Side-chain replacements in a minibinder against a thioredoxin family protein

The starting design was a 65-residue minibinder that set its first helix and first strand against a thioredoxin family protein from Alphaproteobacteria. All structures and changes in binding described here were computed, and none was confirmed by measurement.

Target sequence: MKKFLTLTTAIFVLFSSTANAEGIKTDAAAKPKFPVVGESAPEITAKDIKGNDFSLAAQKGKLVVLEWTNPECPFVKKHYESNNMQTIQKKYTEAVNDKNEKQIVWVSILSSARGKQGYQSSDKEAQKTFEEQKSKADHIILDAEGIIGKTYGAKTTPHMFVVDKEGKLAYAGAIDSIASADSMDVEKAENYVAKALDELIAGKKITTPVTDPYGCSVKY

Starting design: DDDRRLILYDIILLLLNYRRRRRYDDDDDDDEFIIPLGDLGFELIIRLSFDNGSVRLSVEIRLFR

This is the structural model for those sequences.
Amino acid sequence: MKKFLTLTTAIFVLFSSTANAEGIKTDAAAKPKFPVVGESAPEITAKDIKGNDFSLAAQKGKLVVLEWTNPECPFVKKHYESNNMQTIQKKYTEAVNDKNEKQIVWVSILSSARGKQGYQSSDKEAQKTFEEQKSKADHIILDAEGIIGKTYGAKTTPHMFVVDKEGKLAYAGAIDSIASADSMDVEKAENYVAKALDELIAGKKITTPVTDPYGCSVKY
Amino acid sequence: DDDRRLILYDIILLLLNYRRRRRYDDDDDDDEFIIPLGDLGFELIIRLSFDNGSVRLSVEIRLFR
């Protein structure tokens, strides 16, 4: 059947003139600060949807996962409807060291602006949304103004960051190795976040510190 | 060839998921998805918009190396 190939062949190549903008920010008396793996992660100070204070600096001594999310995004739904995201959230947020101390904090961040896909108009609405999703995150933060998201350069949902025990960015990128919306691909993929967390827990060097994220664009 | 199958299948899934889960009375309802094809050195930017019961699809290819 030639119809499958015809659709693919009809896609025009569009050259983006913005390819140069992401790679070179060296003229910067006032350059924007973007997070770089190996450097200090930008601070986050916010209230979560339950009214608890969160500070990234206060998490030193623990690993922190930052998950950019959007509950209406099909690429996020891929991981929550398959229970993949909840499984890794539970596994790592319940992990303890030899002293029975929590090792990992999971923070989900929703940067959808008012009127955009995934926007939550209140903490109460967000609590219901994430309870229905069965999220196991320790903190859920609404960032409707996009300040946290833009500071981190969050590009997609999901977009994943891991912060080490010293507050340095250790991983930035995709949740896993298969950039699709198909939940059947979850079990075939290598989970980059789980791999990074296991390596950090073992005191090892992260072997894959940067990957390209996939998903919906963040709805700033 | 595997990349072509995944691209088409993802577009179909995104179209089906969008129509099931979105209201059709919002004329400004554009969305953007980013699919890296790192082995090929580029990413696809897929945009869907819903306008008066019509769906418009565009695909942009952006080189990143």

On the binder's helix, Tyr9, Asp10 and Leu13 lay along the target's Ser180–Asp182 loop, while Leu14 and Asn17 met a target helix around Pro74 and Phe75. The binder's first strand paired with a target strand, through backbone hydrogen bonds from Glu32 to target Ser217 and from Ile34 to target Gly215. Each variant was built on the best design so far, the baseline, and compared with it.

The first variant changed asparagine 17 to aspartate and valine 55 to isoleucine. Asn17 had rested on target Pro74, and Val55 had no steady target contact. The predicted effect on binding was strongly favorable, and both replacements entered the baseline. Asp17 stayed on that proline, Ile55 remained off the interface, and a shift in pose brought binder Leu14 against target Ala181. A negative charge near target Lys77 may have helped, although no salt bridge formed and neither replacement was tried alone.

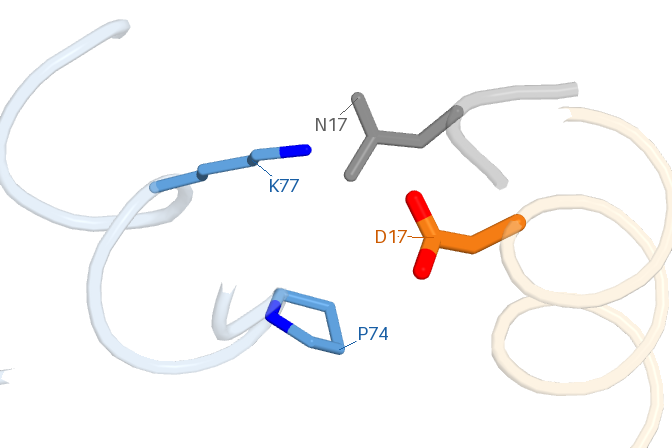
Asparagine 17 to aspartate beside target Pro74 and Lys77, with the old side chain gray, the new one orange and target residues blue. The close-ups each come from a single predicted structure, whose polar contacts are dashed; the text counts only contacts that most of the models share.

The next variant changed arginine 5 to leucine and glycine 38 to glutamate. Arg5 had made no lasting contact, and Gly38 had grazed target Asp212. The computed verdict was strongly destabilizing for binding, so the baseline stood. Leu5 also made no contact, but Glu38 pressed against target Asp212, suggesting repulsion between the two carboxylates.

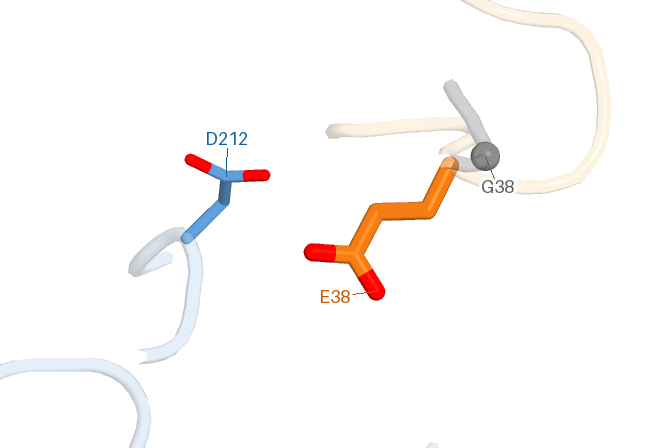
Glycine 38 to glutamate, with target Asp212.

Another variant changed aspartate 17 to glutamate and arginine 21 to methionine. Asp17 had touched target Pro74, and Arg21 had sat near the like charge of target Lys77. Following these replacements, the modeled complex was much less stable, and neither was kept. Glu17 gained a salt bridge with target Lys77, as did binder Asp31 with target Lys219, while Met21 made only glancing contacts. However, binder Asp10 lost its hydrogen bond to the backbone of target Ala181, and binder Leu14 left that residue too. The new bridges apparently did not make up for the displaced helix.

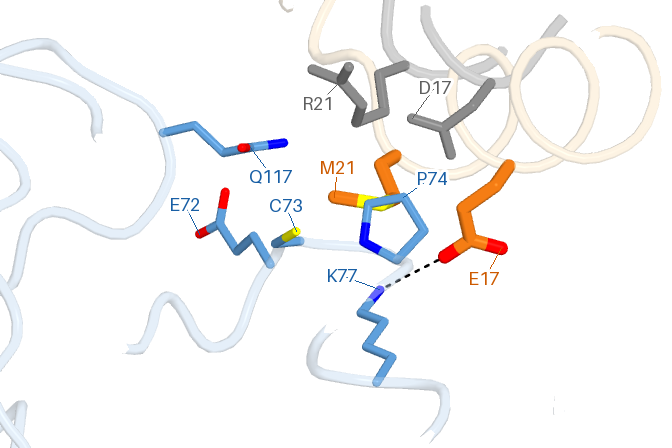
Aspartate 17 to glutamate and arginine 21 to methionine, with target Glu72, Pro74, Lys77 and Gln117.

Arginine 19 to asparagine was paired with phenylalanine 33 to leucine. Arg19 had no steady partner, whereas Phe33 had packed against target Pro74, Phe75 and Cys216. When the pair was modeled, the complex was greatly destabilized, and the baseline was retained. The variant could not be placed reliably on the target. Leucine may have been too small to cover a patch suited to an aromatic ring, though Asn19 could have contributed.

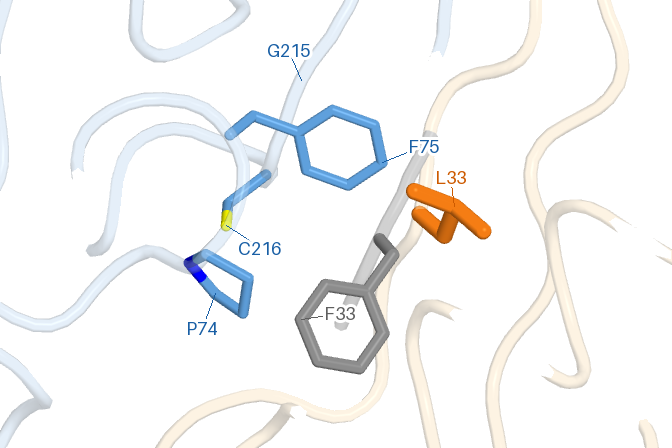
Phenylalanine 33 to leucine, with target Pro74, Phe75 and Cys216.

Next came arginine 20 to tryptophan and phenylalanine 64 to valine. Only Phe64 had held a steady contact, with target Asp212. Following the change, predicted binding was sharply reduced, and the variant was dropped. Trp20 found no partner, and Val64 merely brushed target Lys155. Binder Leu14 and Pro36 lost target Ala181 and Ala179, respectively. Removing the ring at 64 may have loosened the whole pose.

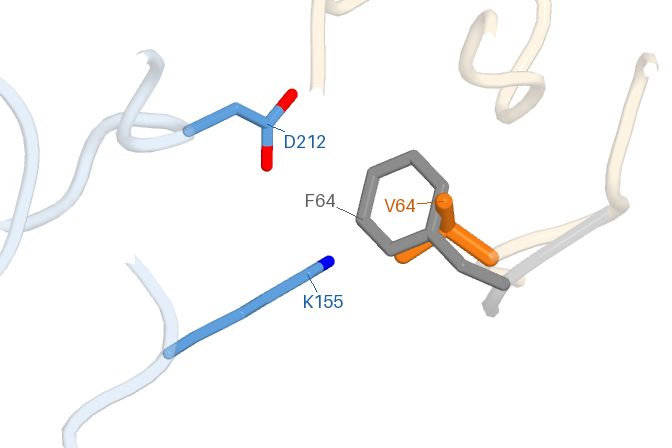
Phenylalanine 64 to valine, with target Lys155 and Asp212.

A further variant changed proline 36 to lysine and arginine 65 to aspartate. Pro36 had nestled against target Ala179, Asp212 and Tyr214, while Arg65 had no stable contact. The predicted effect was strongly unfavorable, leaving the baseline unchanged. No dependable pose emerged. A long, charged lysine plausibly fitted poorly where a compact ring had sat, and Asp65 may have added unwelcome charge near target Asp212.

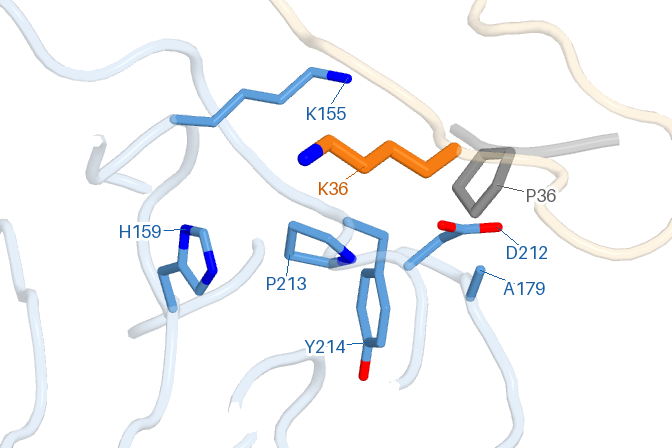
Proline 36 to lysine, laid onto the earlier pose, with target Ala179, Asp212 and Tyr214.

Arginine 20 to glutamate was combined with phenylalanine 33 to tyrosine. Arg20 had been off the interface, and Phe33 had covered target Pro74, Phe75 and Cys216. The computed verdict was stabilizing for binding, and this became the baseline. Tyr33 preserved the ring's contacts, and Glu20 made none. In the shifted pose, binder Leu13 reached target Ala181 and binder Asp17 formed a salt bridge with target Lys77. The gain may have come from this reseating of the helix, which either replacement could have caused.

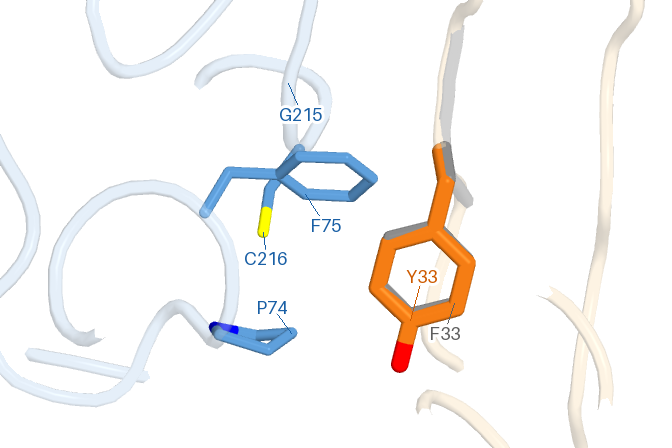
Phenylalanine 33 to tyrosine, with target Pro74, Phe75 and Cys216.

The following variant changed tyrosine 9 to lysine and leucine 13 to aspartate. Both old residues had leaned on target Asp182, and Leu13 also on target Ala181. With these replacements, the predicted complex was far less stable, and they were discarded. Lys9 formed a salt bridge with target Asp182, but Asp13 lost hold of the target. Binder Leu14 left target Ala181, and the bridge from binder Asp17 broke. This acidic loop seemed to favor nonpolar packing over a nearby carboxylate.

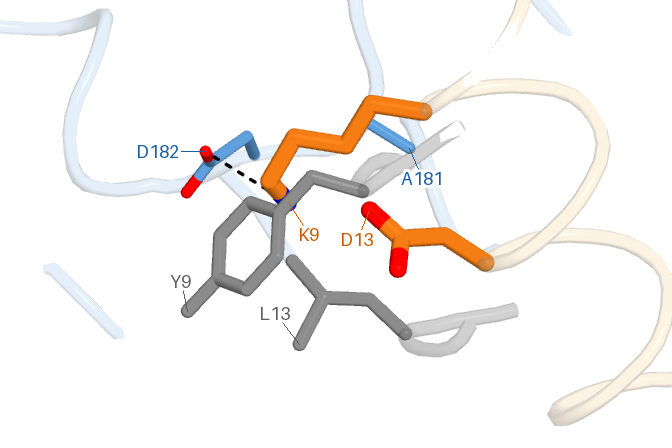
Tyrosine 9 to lysine and leucine 13 to aspartate, with target Ala181 and Asp182.

Aspartate 31 to tyrosine was tried with isoleucine 34 to asparagine. Asp31 had lightly touched target Gln117 and Lys219. Ile34 had packed against target Lys155 and Thr156 while pairing with target Gly215. When this variant was modeled, the complex was severely destabilized, and the baseline stayed. Its placement was too uncertain to read contacts from. Asparagine is more polar than isoleucine and less suited to strands, so it may have undermined the pairing, though Tyr31 could share the blame.

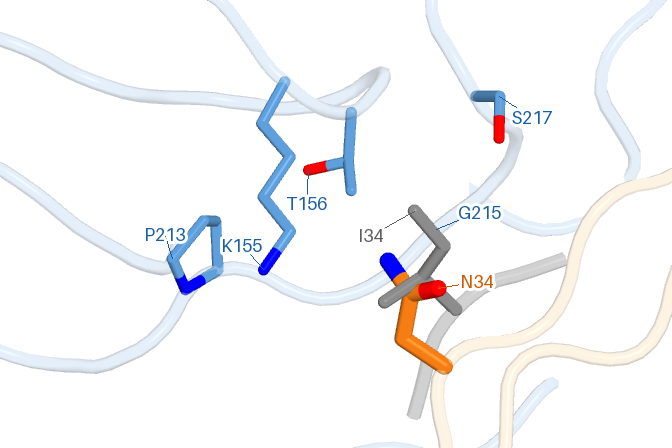
Isoleucine 34 to asparagine, laid onto the earlier pose, with target Lys155, Thr156 and Gly215.

Another pair was glutamate 43 to valine and phenylalanine 64 to tyrosine. Glu43 had formed a salt bridge with target Lys155, and Phe64 had rested on target Asp212. Following these replacements, predicted binding was reduced, and neither was adopted. Val43 made no contact, and Tyr64 instead hydrogen-bonded to target Lys155. Binder Ile34 lost its packing on that lysine, and binder Pro36 left target Ala179. The hydrogen bond was probably a poor exchange for the bridge and packing.

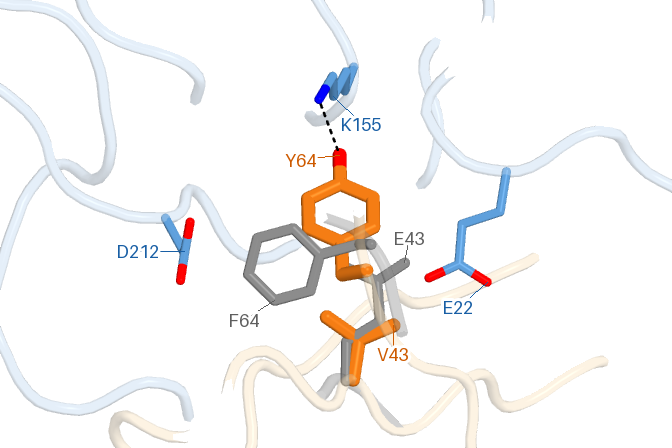
Glutamate 43 to valine and phenylalanine 64 to tyrosine, with target Lys155 and Asp212.

Leucine 14 to glutamate came with aspartate 27 to serine. Leu14 had spanned target Pro74, Phe75 and Ala181, and Asp27 had skimmed target Gly115. The predicted effect was strongly unfavorable, and the baseline held. Ser27 had no partner. Glu14 hydrogen-bonded to the backbone of target Ala181 but lay near the like charges of target Asp182 and Asp185. Binder Leu15 and Tyr18 took over target Phe75 and Pro74, while binder Tyr9 and Asp10 lost contacts with the target loop. Putting charge at a hydrophobic anchor likely forced the helix out of position.

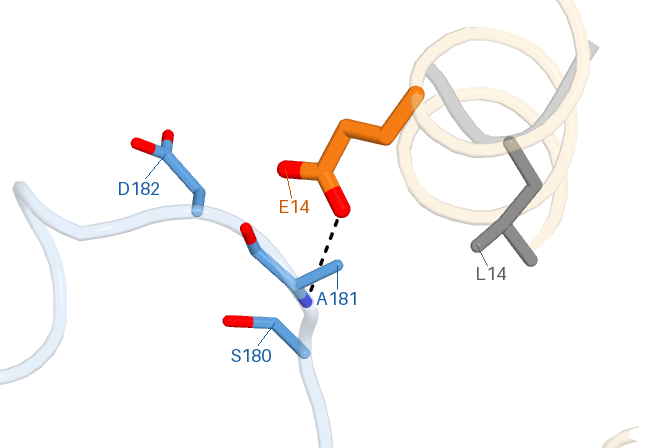
Leucine 14 to glutamate, with target Ser180, Ala181 and Asp182.

The next variant changed leucine 6 to arginine and aspartate 31 to glutamate. Leu6 had no steady contact, and Asp31 had only just reached target Gln117 and Lys219. The computed verdict was stabilizing for binding, and both replacements were carried forward. Glu31 hydrogen-bonded to target Gln117 and formed a salt bridge with target Lys219, while Arg6 grazed target Ile178 and Ser180. Glutamate's extra reach was the likelier explanation, though it was not tested separately.

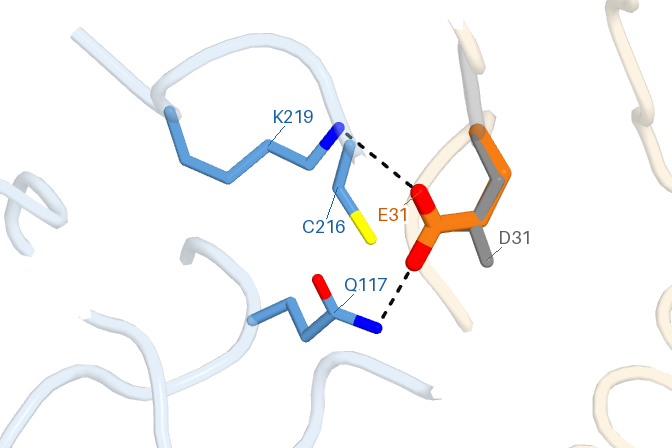
Aspartate 31 to glutamate, with target Gln117 and Lys219.

Isoleucine 7 to valine was paired with serine 58 to arginine, at positions without steady target contacts. Following the change, the modeled complex was about equally stable, and the baseline was kept. Neither new side chain engaged the target, which probably explained the indifference.

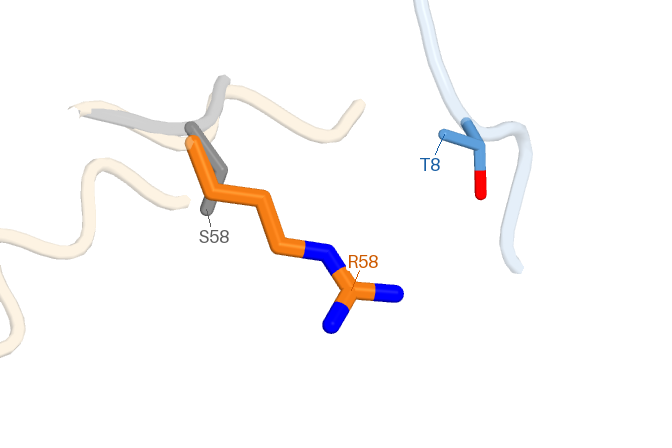
Serine 58 to arginine, with target Thr8.

Another variant changed arginine 21 to glutamine and isoleucine 35 to valine. Arg21 had remained near target Lys77, and Ile35 had packed on target Phe75. When the pair was modeled, the complex was destabilized, so it was set aside. Gln21 hydrogen-bonded to the backbone of target Glu72, and binder Pro36 gained target Pro213, but Val35 touched target Ala179 instead of Phe75. Losing that hydrophobic contact may have outweighed the relief of charge repulsion.

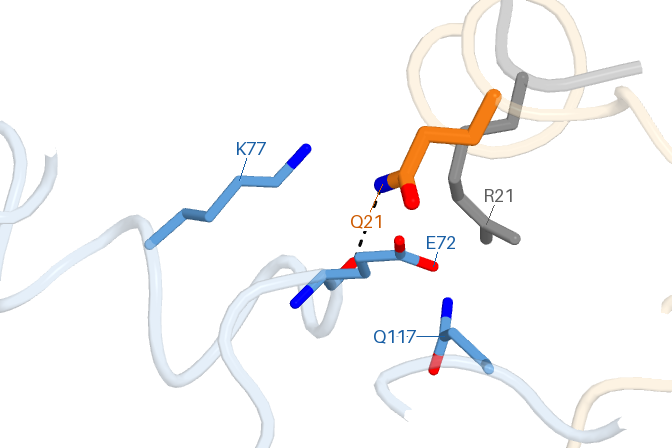
Arginine 21 to glutamine, with target Glu72, Lys77 and Gln117.

Arginine 56 to threonine was combined with isoleucine 61 to valine. Neither old residue had steadily touched the target. Following these replacements, predicted binding was essentially unaltered, and the baseline remained. Thr56 brushed target Thr8, and Val61 brushed target Phe12 and Leu14, probably too lightly to matter.

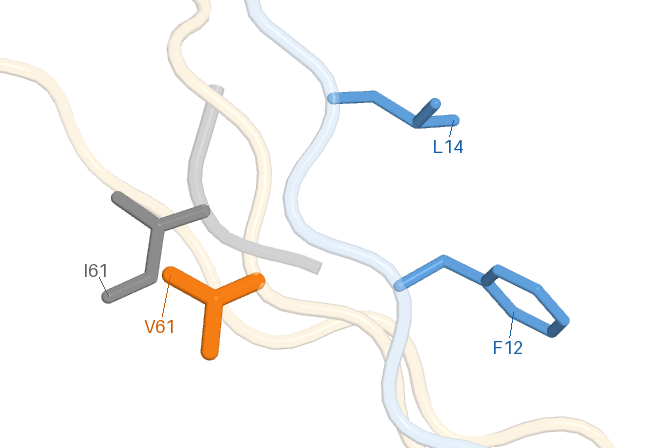
Isoleucine 61 to valine, with target Phe12 and Leu14.

The best design overall carried Arg6, Asp17, Glu20, Glu31, Tyr33 and Ile55. It had a confidently modeled interface and was predicted to bind far better than the start.

Final design: DDDRRRILYDIILLLLDYRERRRYDDDDDDEEYIIPLGDLGFELIIRLSFDNGSIRLSVEIRLFR

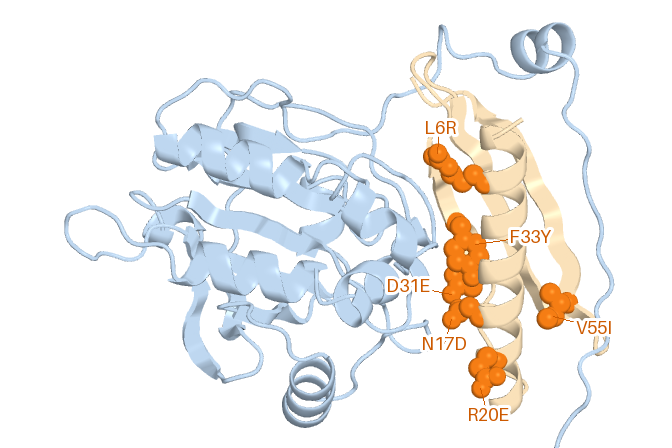
The whole final complex, with the target pale blue, the binder pale orange and side chains that differ from the start as orange spheres.

Although every replacement was tested in a pair, the predictions favored a consistent arrangement. Target Pro74 and Phe75 were best covered by an aromatic ring at binder position 33, supported by Leu14 and Ile35. Binder Ile34 and compact Pro36 suited the strand pairing and its flank, with Phe64 on target Asp212. Binder Tyr9, Asp10 and Leu13 held the target loop around Ala181. Around this core, the models favored acids facing the target's lysines: Asp17 for Lys77, Glu31 for Lys219 and Glu43 for Lys155. They disfavored variants that shrank the packing residues or made them polar or charged, added acids near target Asp182 or Asp212, or gained a salt bridge while losing packing on target Ala181.